A nanobody against a bacterial peptidyl-prolyl cis-trans isomerase

We begin with a nanobody of 114 residues that sits against the strands and loops of its target, a bacterial peptidyl-prolyl cis-trans isomerase. Every structure and binding outcome here is a computed prediction, and none comes from an experiment.

The target: MTQSVQPDSLVTLHYRIALENGQPLISTFEGTPATLQMGAGELLPSLERMLAGLPVGTHQQFTLAPEDAFGPYNPELVEHVKREHMPEEEIEAMTIMEFGAPDGTRYSGLVREINDAFAVVDFNHPLAGKTIRFEVDIIGVV

The starting nanobody: QVQLVESGGGLVQAEGSLRLSCLVSGDVYIFWQLGWYRQAPGKQREFVARINVDGSTYYADSVRGRFTISKDNSKKTLYLQMGSLQPEDTAVYYCRLVSRGTYWGQGTQVTVSS

Co-folded model of the target and the binder:
Amino acid sequence: MTQSVQPDSLVTLHYRIALENGQPLISTFEGTPATLQMGAGELLPSLERMLAGLPVGTHQQFTLAPEDAFGPYNPELVEHVKREHMPEEEIEAMTIMEFGAPDGTRYSGLVREINDAFAVVDFNHPLAGKTIRFEVDIIGVV
Amino acid sequence: QVQLVESGGGLVQAEGSLRLSCLVSGDVYIFWQLGWYRQAPGKQREFVARINVDGSTYYADSVRGRFTISKDNSKKTLYLQMGSLQPEDTAVYYCRLVSRGTYWGQGTQVTVSS
């Protein structure tokens, strides 16, 4: 009886996430397969949706537009942050920093530019606006 | 649990070269940003080089042109090729990873003799 990925499955698989040009961002194919708990947030929800219903033995590639991957790039998420509001006094351009909201939420931003008054911080996901290749090889489902 | 282990440090003569490696192991995800930092005795840790998820690289002015950062995502390894080494490059070198969180290695000693 062939088993298929269900919403609460524990899935054993090889997977690869790559940029559109083929540059791999992460790959298990060169080593030990991963074990993923469906619904636990270990993969982006849109990537988990691509796994749903796949039978054991499936080897498949997906191309995901930004809206189905890490989201569209949003220029409104680029903000000027006063130097006094930056989380650290010593900062370098092109570093990813963690910020805290008053409600305790933590989020990341890429510091694009720094001057004496402000930093220009990009709060987009690092892969916002990017098309992604997603390759999977479903080995086991329980 | 993510671990970063640096290697390749050692004693080298001025104008010499070394290649540092940083192996990332554990429950790993996408490497949003990887970097090298260094700390000389009695000094604060300082930025050396950074490579972002898109492959773009950035260097401190003191090492630009002498050091080259690179990565191999399939091997989960970050590299620092250091050339034209000078005594002031003597430090413990640390790798830094931004993935699901921010992680640091334990460091590897580089000593450049005159």

Numbering runs sequentially along each chain, without an antibody scheme. In CDR1, I30 rests against the target's I17 and L25, W32 lies on target F70, H125, P126 and L127, and Q33 hydrogen bonds to the target backbone at M94 and I96. In CDR2, R50 forms a salt bridge with target E92, V53 meets target L127, and Y58 covers target M94. CDR3 reaches the target's I96 and E42, and the framework its P24, E30 and E92. Each step makes replacements in the baseline, the best design so far.

Step 1. We make V28T in CDR1 and G55Y in CDR2, where neither old residue holds a steady contact. The pair appears to improve predicted binding, and becomes the baseline. T28 still has no partner, while Y55 lies against target Q23 and hydrogen bonds to the backbone of target P24. The tyrosine is the likelier contributor, since it reaches surface that glycine cannot.

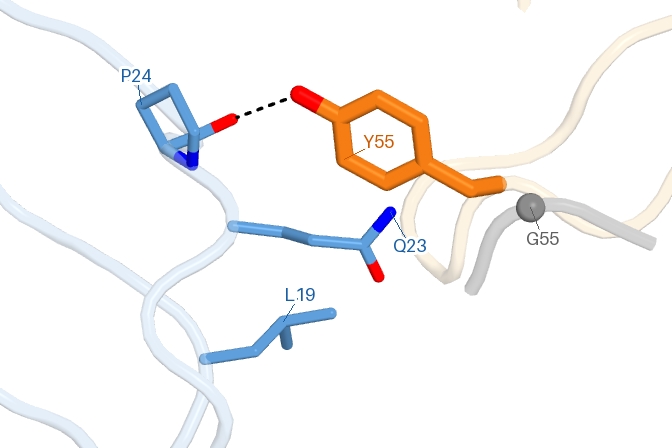
G55Y beside target L19, Q23 and P24, with the old side chain gray, the new one orange and target residues blue. These views use one predicted model apiece and draw its polar contacts as dashes; only those that persist from model to model count as bonds in the text.

Step 2. Next come W32Y, where tryptophan covers target F70 and H125 to L127, and Y55G, which removes the ring beside target Q23 and P24. After both, the binder is predicted to bind about as before, and the baseline stays. Y32 keeps the H125 to L127 contacts and adds a hydrogen bond to target H125, while the binder's I30 takes over target F70. G55 only grazes target Q23, so a gain at 32 may be offsetting a loss at 55.

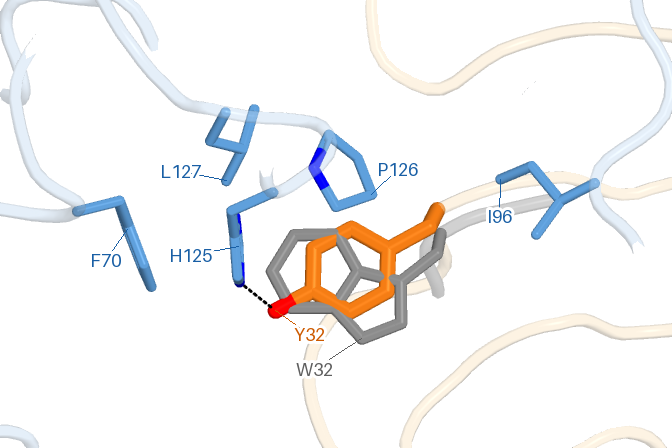
W32Y with target F70, H125, P126 and L127.

Step 3. W32T puts a small polar residue in place of that same tryptophan, and V53M lengthens a side chain touching target L127. This is predicted to be a far poorer binder than the baseline. The model cannot place it with any confidence. Threonine may cover too little of the loop, or methionine may crowd it.

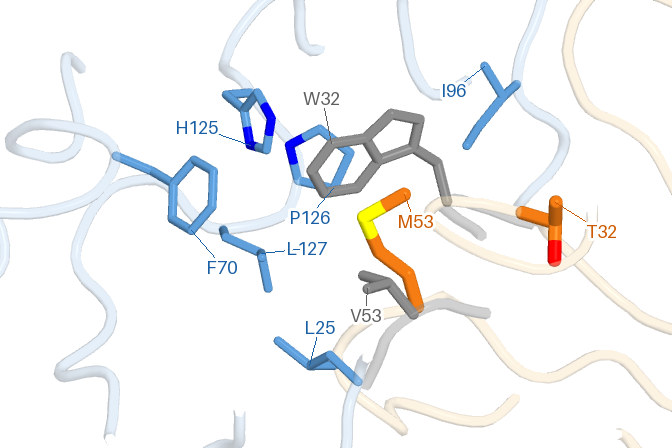
W32T and V53M near target F70, H125, P126 and L127.

Step 4. We pair V53M, beside target L127, with W32V, again exchanging the ring on target F70 and H125 to L127. The predicted binding call is a large loss, with no reliable pose. A nonpolar residue at 32 does not rescue the design, so threonine's polarity seems not to be the whole explanation. With methionine in both variants, we cannot separate the two positions.

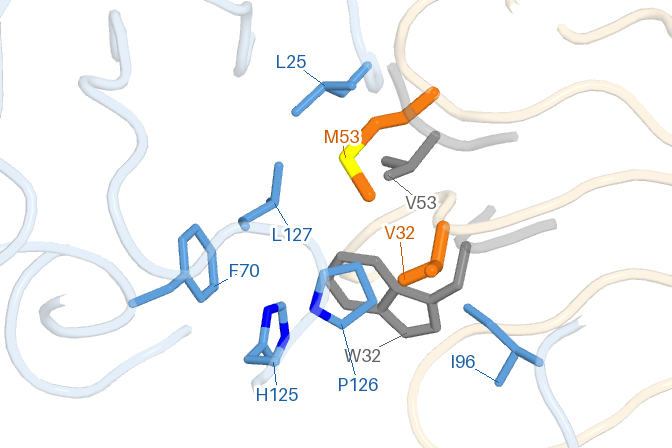
W32V and V53M near target F70, H125, P126 and L127.

Step 5. Now we try I30R, where isoleucine sits against target L25 and I26, and Y55W, beside target Q23 and P24. Together they appear to impair predicted binding severely. No trustworthy arrangement emerges. A charge among greasy strand residues is a plausible cause, though the bulkier ring at 55 may also fit badly.

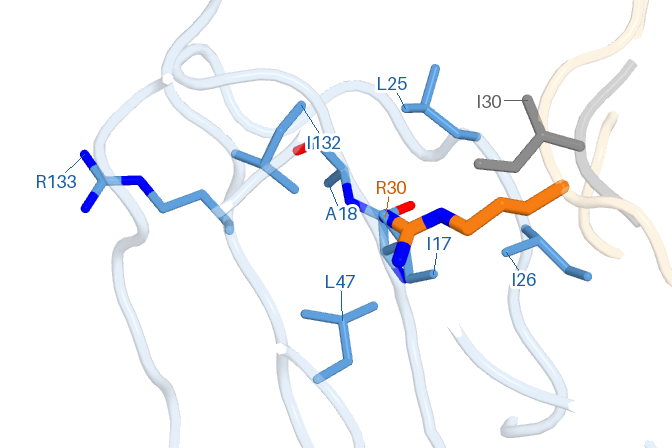
I30R laid onto the earlier design's pose, near target I17, L25 and I26.

Step 6. D54F replaces an aspartate that just brushes target L19 and Q23, and Y55V replaces its neighbor on target Q23 and P24. After these, the binder is expected to bind much more loosely. Its position is uncertain, so contacts offer no explanation. Valine lacks tyrosine's reach and polar tip, and losing the aspartate could disturb the CDR2 turn.

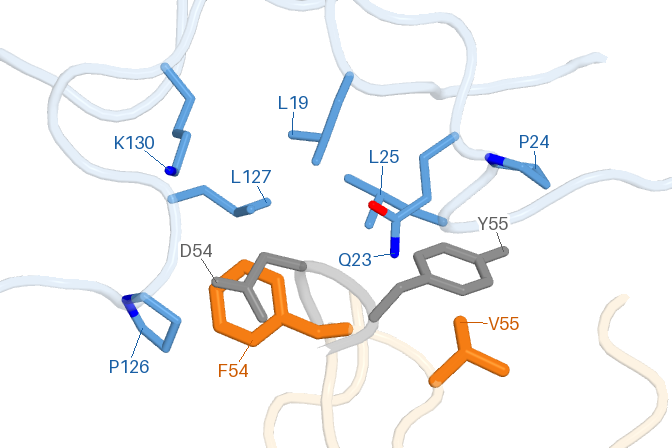
D54F and Y55V near target L19, Q23, P24 and L25.

Step 7. We combine N52L, at a residue in faint contact with target M94, and Y55G, at the site facing target Q23 and P24. The result is modelled as a poorer binder than the baseline. L52 only skims target M94 and L110, G55 holds nothing steadily, and the binder's Q33 loses its bond to the target's M94 backbone. The missing tyrosine contacts probably account for much of the drop.

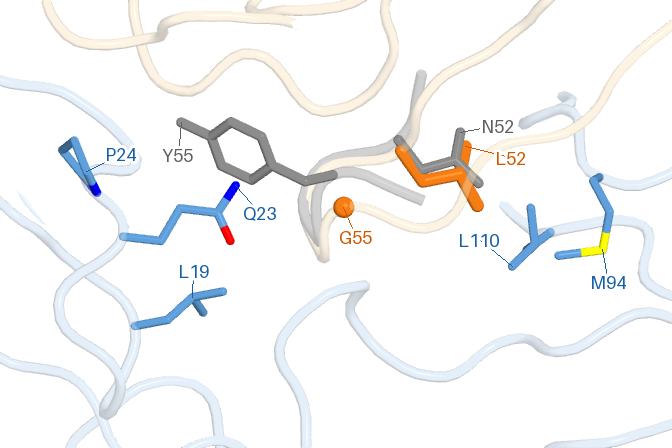
N52L and Y55G with target Q23, P24, M94 and L110.

Step 8. Y29R and I30R put two arginines in CDR1. The tyrosine lightly touches target I17, I26, L43 and L44, and the isoleucine rests on target L25 and I26. The predicted call is a large loss. The model finds no dependable placement, as with the previous I30R variant. This hydrophobic patch probably cannot repay the cost of stripping water from charged side chains.

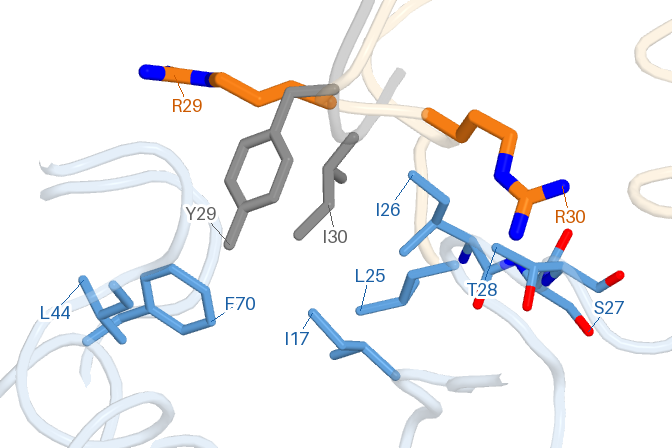
Y29R and I30R laid onto the earlier design's pose, near target I17, L25, I26 and F70.

Step 9. W32F changes the ring on target F70 and H125 to L127, and N52L again changes the residue skimming target M94. These appear to improve predicted binding, and we carry both forward. F32 keeps the H125 to L127 contacts, and the binder's I30 gains target F70 and L127, although its Q33 loses the M94 backbone bond. L52 makes little contact. The smaller ring may let CDR1 settle closer, but neither replacement is tested alone.

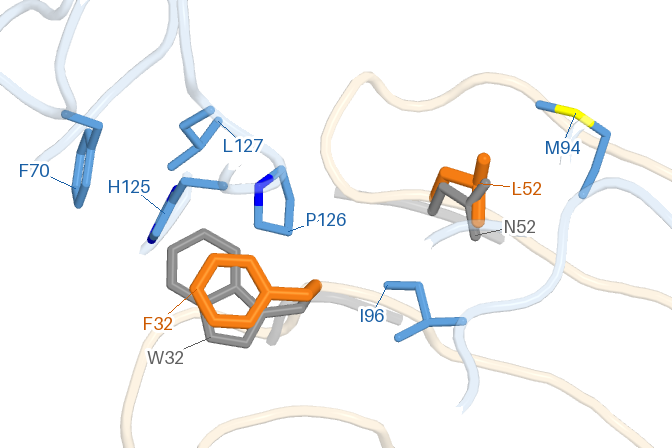
W32F and N52L with target F70, M94, H125, P126 and L127.

Step 10. We make R50Y and Y55N. The arginine pairs with target E92 and contacts target M94 and T95, while the tyrosine now spans target L19, Q23 and P24. Afterward the binder is predicted to bind far more loosely. The pose shifts, neither new residue finds a steady partner, and the binder's Q33 and S74 lose target T95 and E30, respectively. Removing a salt bridge and a ring together probably releases two anchors.

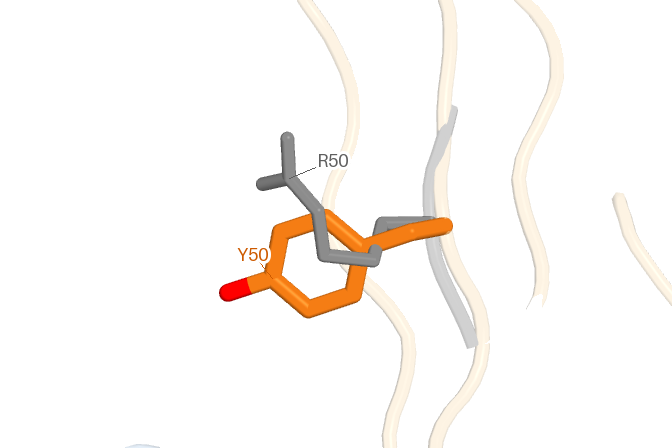
R50Y, with the old binder laid onto the new pose and no target residue close enough to draw.

Step 11. Y29W enlarges a ring that grazes target I26 and F70, and R96K, in CDR3, changes an arginine marginally touching target T95 and I96. This is expected to be a better binder than the baseline, and it takes over that role. W29 settles against target I17, I26 and L43, whereas K96 has no lasting contact. The broader ring probably supplies the gain, filling a hydrophobic patch that tyrosine hardly reaches.

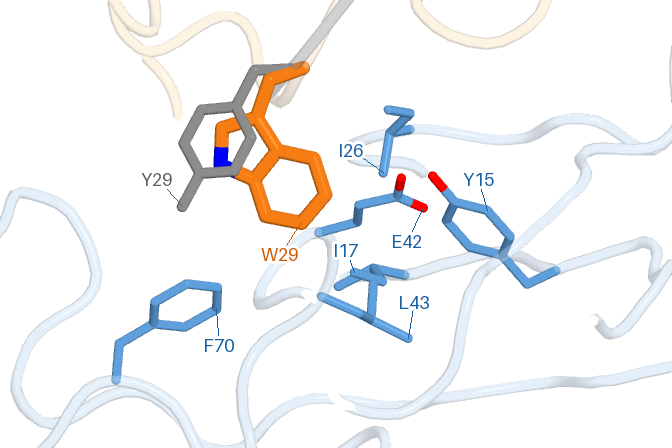
Y29W with target I17, I26, L43 and F70.

Step 12. Y55R and Y58R exchange two CDR2 tyrosines, the first on target L19, Q23 and P24, the second on target M94. The predicted call is a large loss. The complex has no convincing pose. Flexible, charged arginines are probably poor substitutes for rings lying against leucine and methionine.

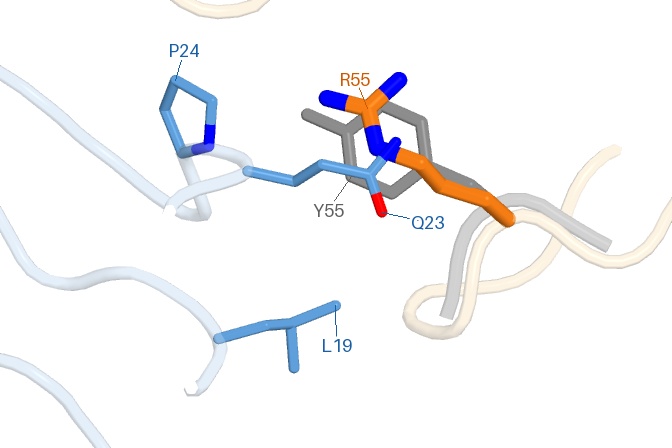
Y55R laid onto the earlier design's pose, beside target L19, Q23 and P24.

Step 13. Y55R, facing target L19, Q23 and P24, now comes with K96G, at a lysine with no steady partner. The pair appears to impair predicted binding greatly, and again the placement is unreliable. Arginine at 55 is the shared suspect, although glycine could also loosen the base of CDR3.

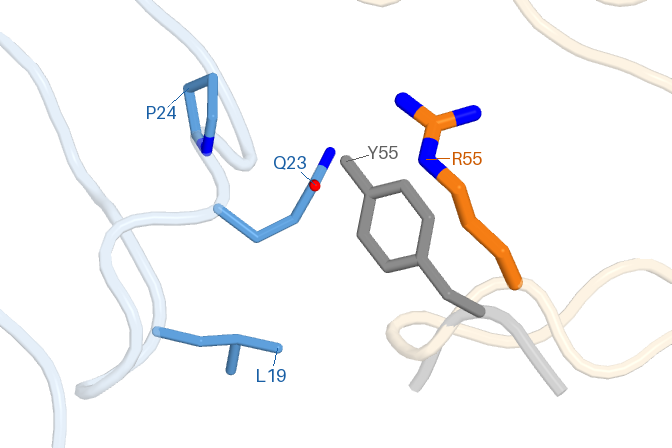
Y55R beside target L19, Q23 and P24.

Step 14. F32D puts an acid where phenylalanine meets target H125 to L127, and Y58V shortens the residue on target M94. After this, the binder is expected to bind much more loosely. V58 still reaches target M94, but D32 holds nothing. The binder's F31 picks up target F70 and L127, while its W29 and I30 lose contacts. A small charged residue at 32 seems to unsettle the packing across CDR1.

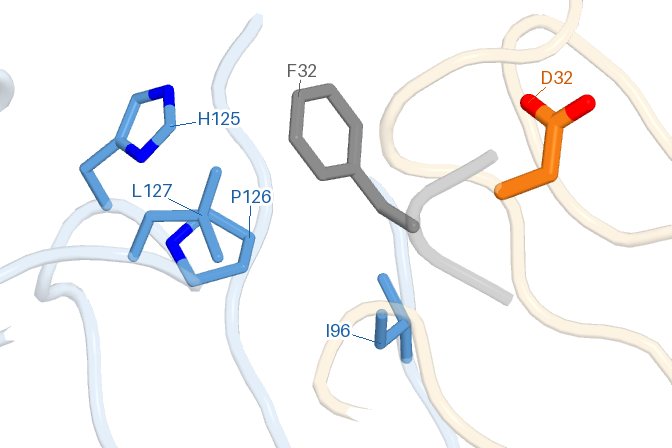
F32D near target I96, H125, P126 and L127.

Step 15. In CDR3, K96Y replaces the unengaged lysine, and V98F replaces a valine touching target I96. The variant is predicted to be on par with the baseline, which we keep. Y96 finds no partner, F98 reaches target I96, E98 and S108, and hydrogen bonds appear from the binder's R50 and T102 to target A93 and E98, respectively. The contacts do not explain why these additions bring no predicted gain.

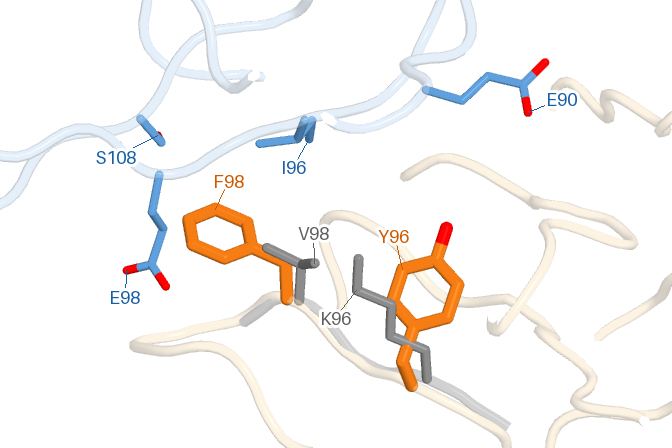
K96Y and V98F with target E90, I96, E98 and S108.

Step 16. L52T and Y58K change two residues that now both lie against target M94. The predicted call is a loss. K58 forms a salt bridge with target E92 and a hydrogen bond to the target's A93 backbone, but neither new residue covers the methionine. The binder's Q33 and Y55 also lose hydrogen bonds. An exposed charge pair probably does not make up for that nonpolar cover.

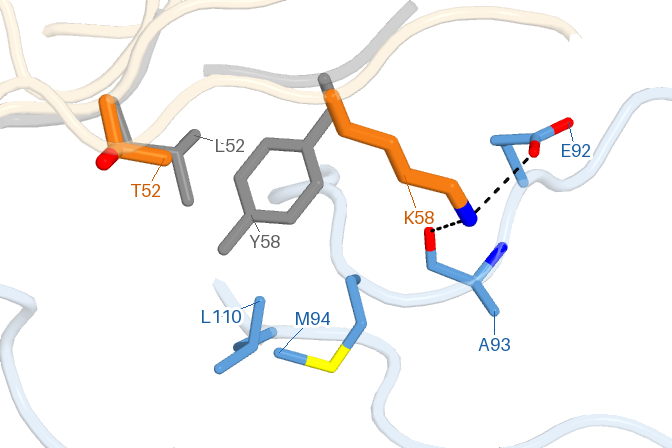
L52T and Y58K with target E92, A93, M94 and L110.

Step 17. We try F32M, on target H125 to L127, with Y55H, on target L19, Q23 and P24. They appear to impair predicted binding. M32 keeps the loop contacts, while H55 retains only target Q23, and the binder's N73 slips off target L25. Histidine may be too short here, and flexible methionine may hold less firmly than a ring.

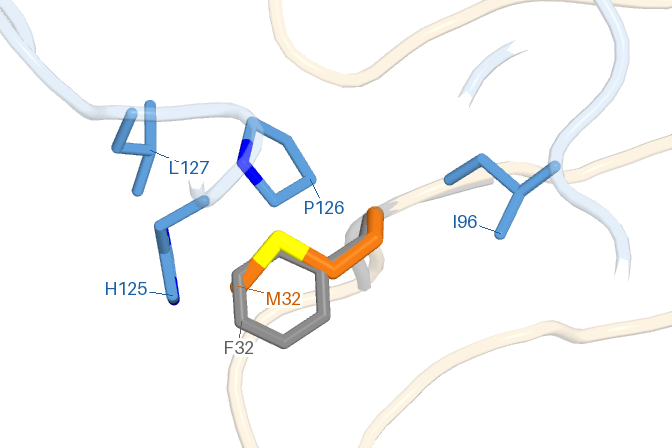
F32M with target I96, H125, P126 and L127.

Step 18. Y55G removes the ring from target L19, Q23 and P24, and R100S shortens a CDR3 residue that brushes target E42. After both, the binder is predicted to bind more loosely. G55 scarcely meets target Q23, S100 has no steady contact, and the binder's N73 again loses target L25. New hydrogen bonds to target E92 and A93 seem not to compensate for the tyrosine.

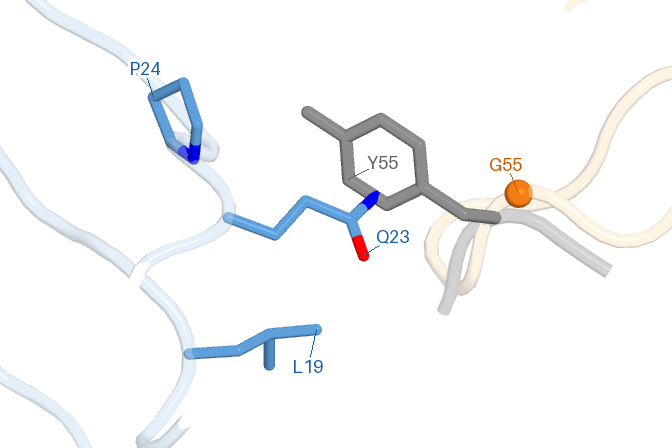
Y55G beside target L19, Q23 and P24.

The best design overall is therefore the one from step 11, carrying V28T, Y29W, W32F, N52L, G55Y and R96K. Its modelled interface is confident, and it is predicted to bind far better than the start.

Its sequence: QVQLVESGGGLVQAEGSLRLSCLVSGDTWIFFQLGWYRQAPGKQREFVARILVDYSTYYADSVRGRFTISKDNSKKTLYLQMGSLQPEDTAVYYCKLVSRGTYWGQGTQVTVSS

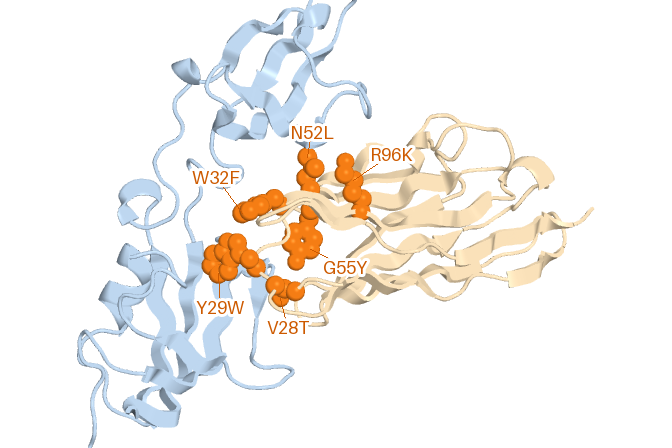
The final complex, with the target pale blue, the binder pale orange and side chains that differ from the start as orange spheres.

So what does this target want? Since replacements come in pairs, credit to any one position is an inference. The predictions favor a hydrophobic CDR1: tryptophan at 29 for target I17, I26 and L43, isoleucine at 30 for target L25, I26, F70 and L127, and a ring such as phenylalanine at 32 for target H125 to L127. In CDR2 they favor tyrosine at 55 along target L19, Q23 and P24, valine at 53, and leucine at 52 with tyrosine at 58 over target M94. The binder's R50 and Q33 provide the polar anchors, a salt bridge to target E92 and hydrogen bonds along target M94 to I96.

The predictions argue against charges at binder positions 29, 30, 32, 55 and 58, small side chains at 32, and giving up R50 or Y55. Extra bulk in CDR3 brings no predicted benefit. They favor, above all, side chains that cover the target's nonpolar patches while leaving the polar anchors in place.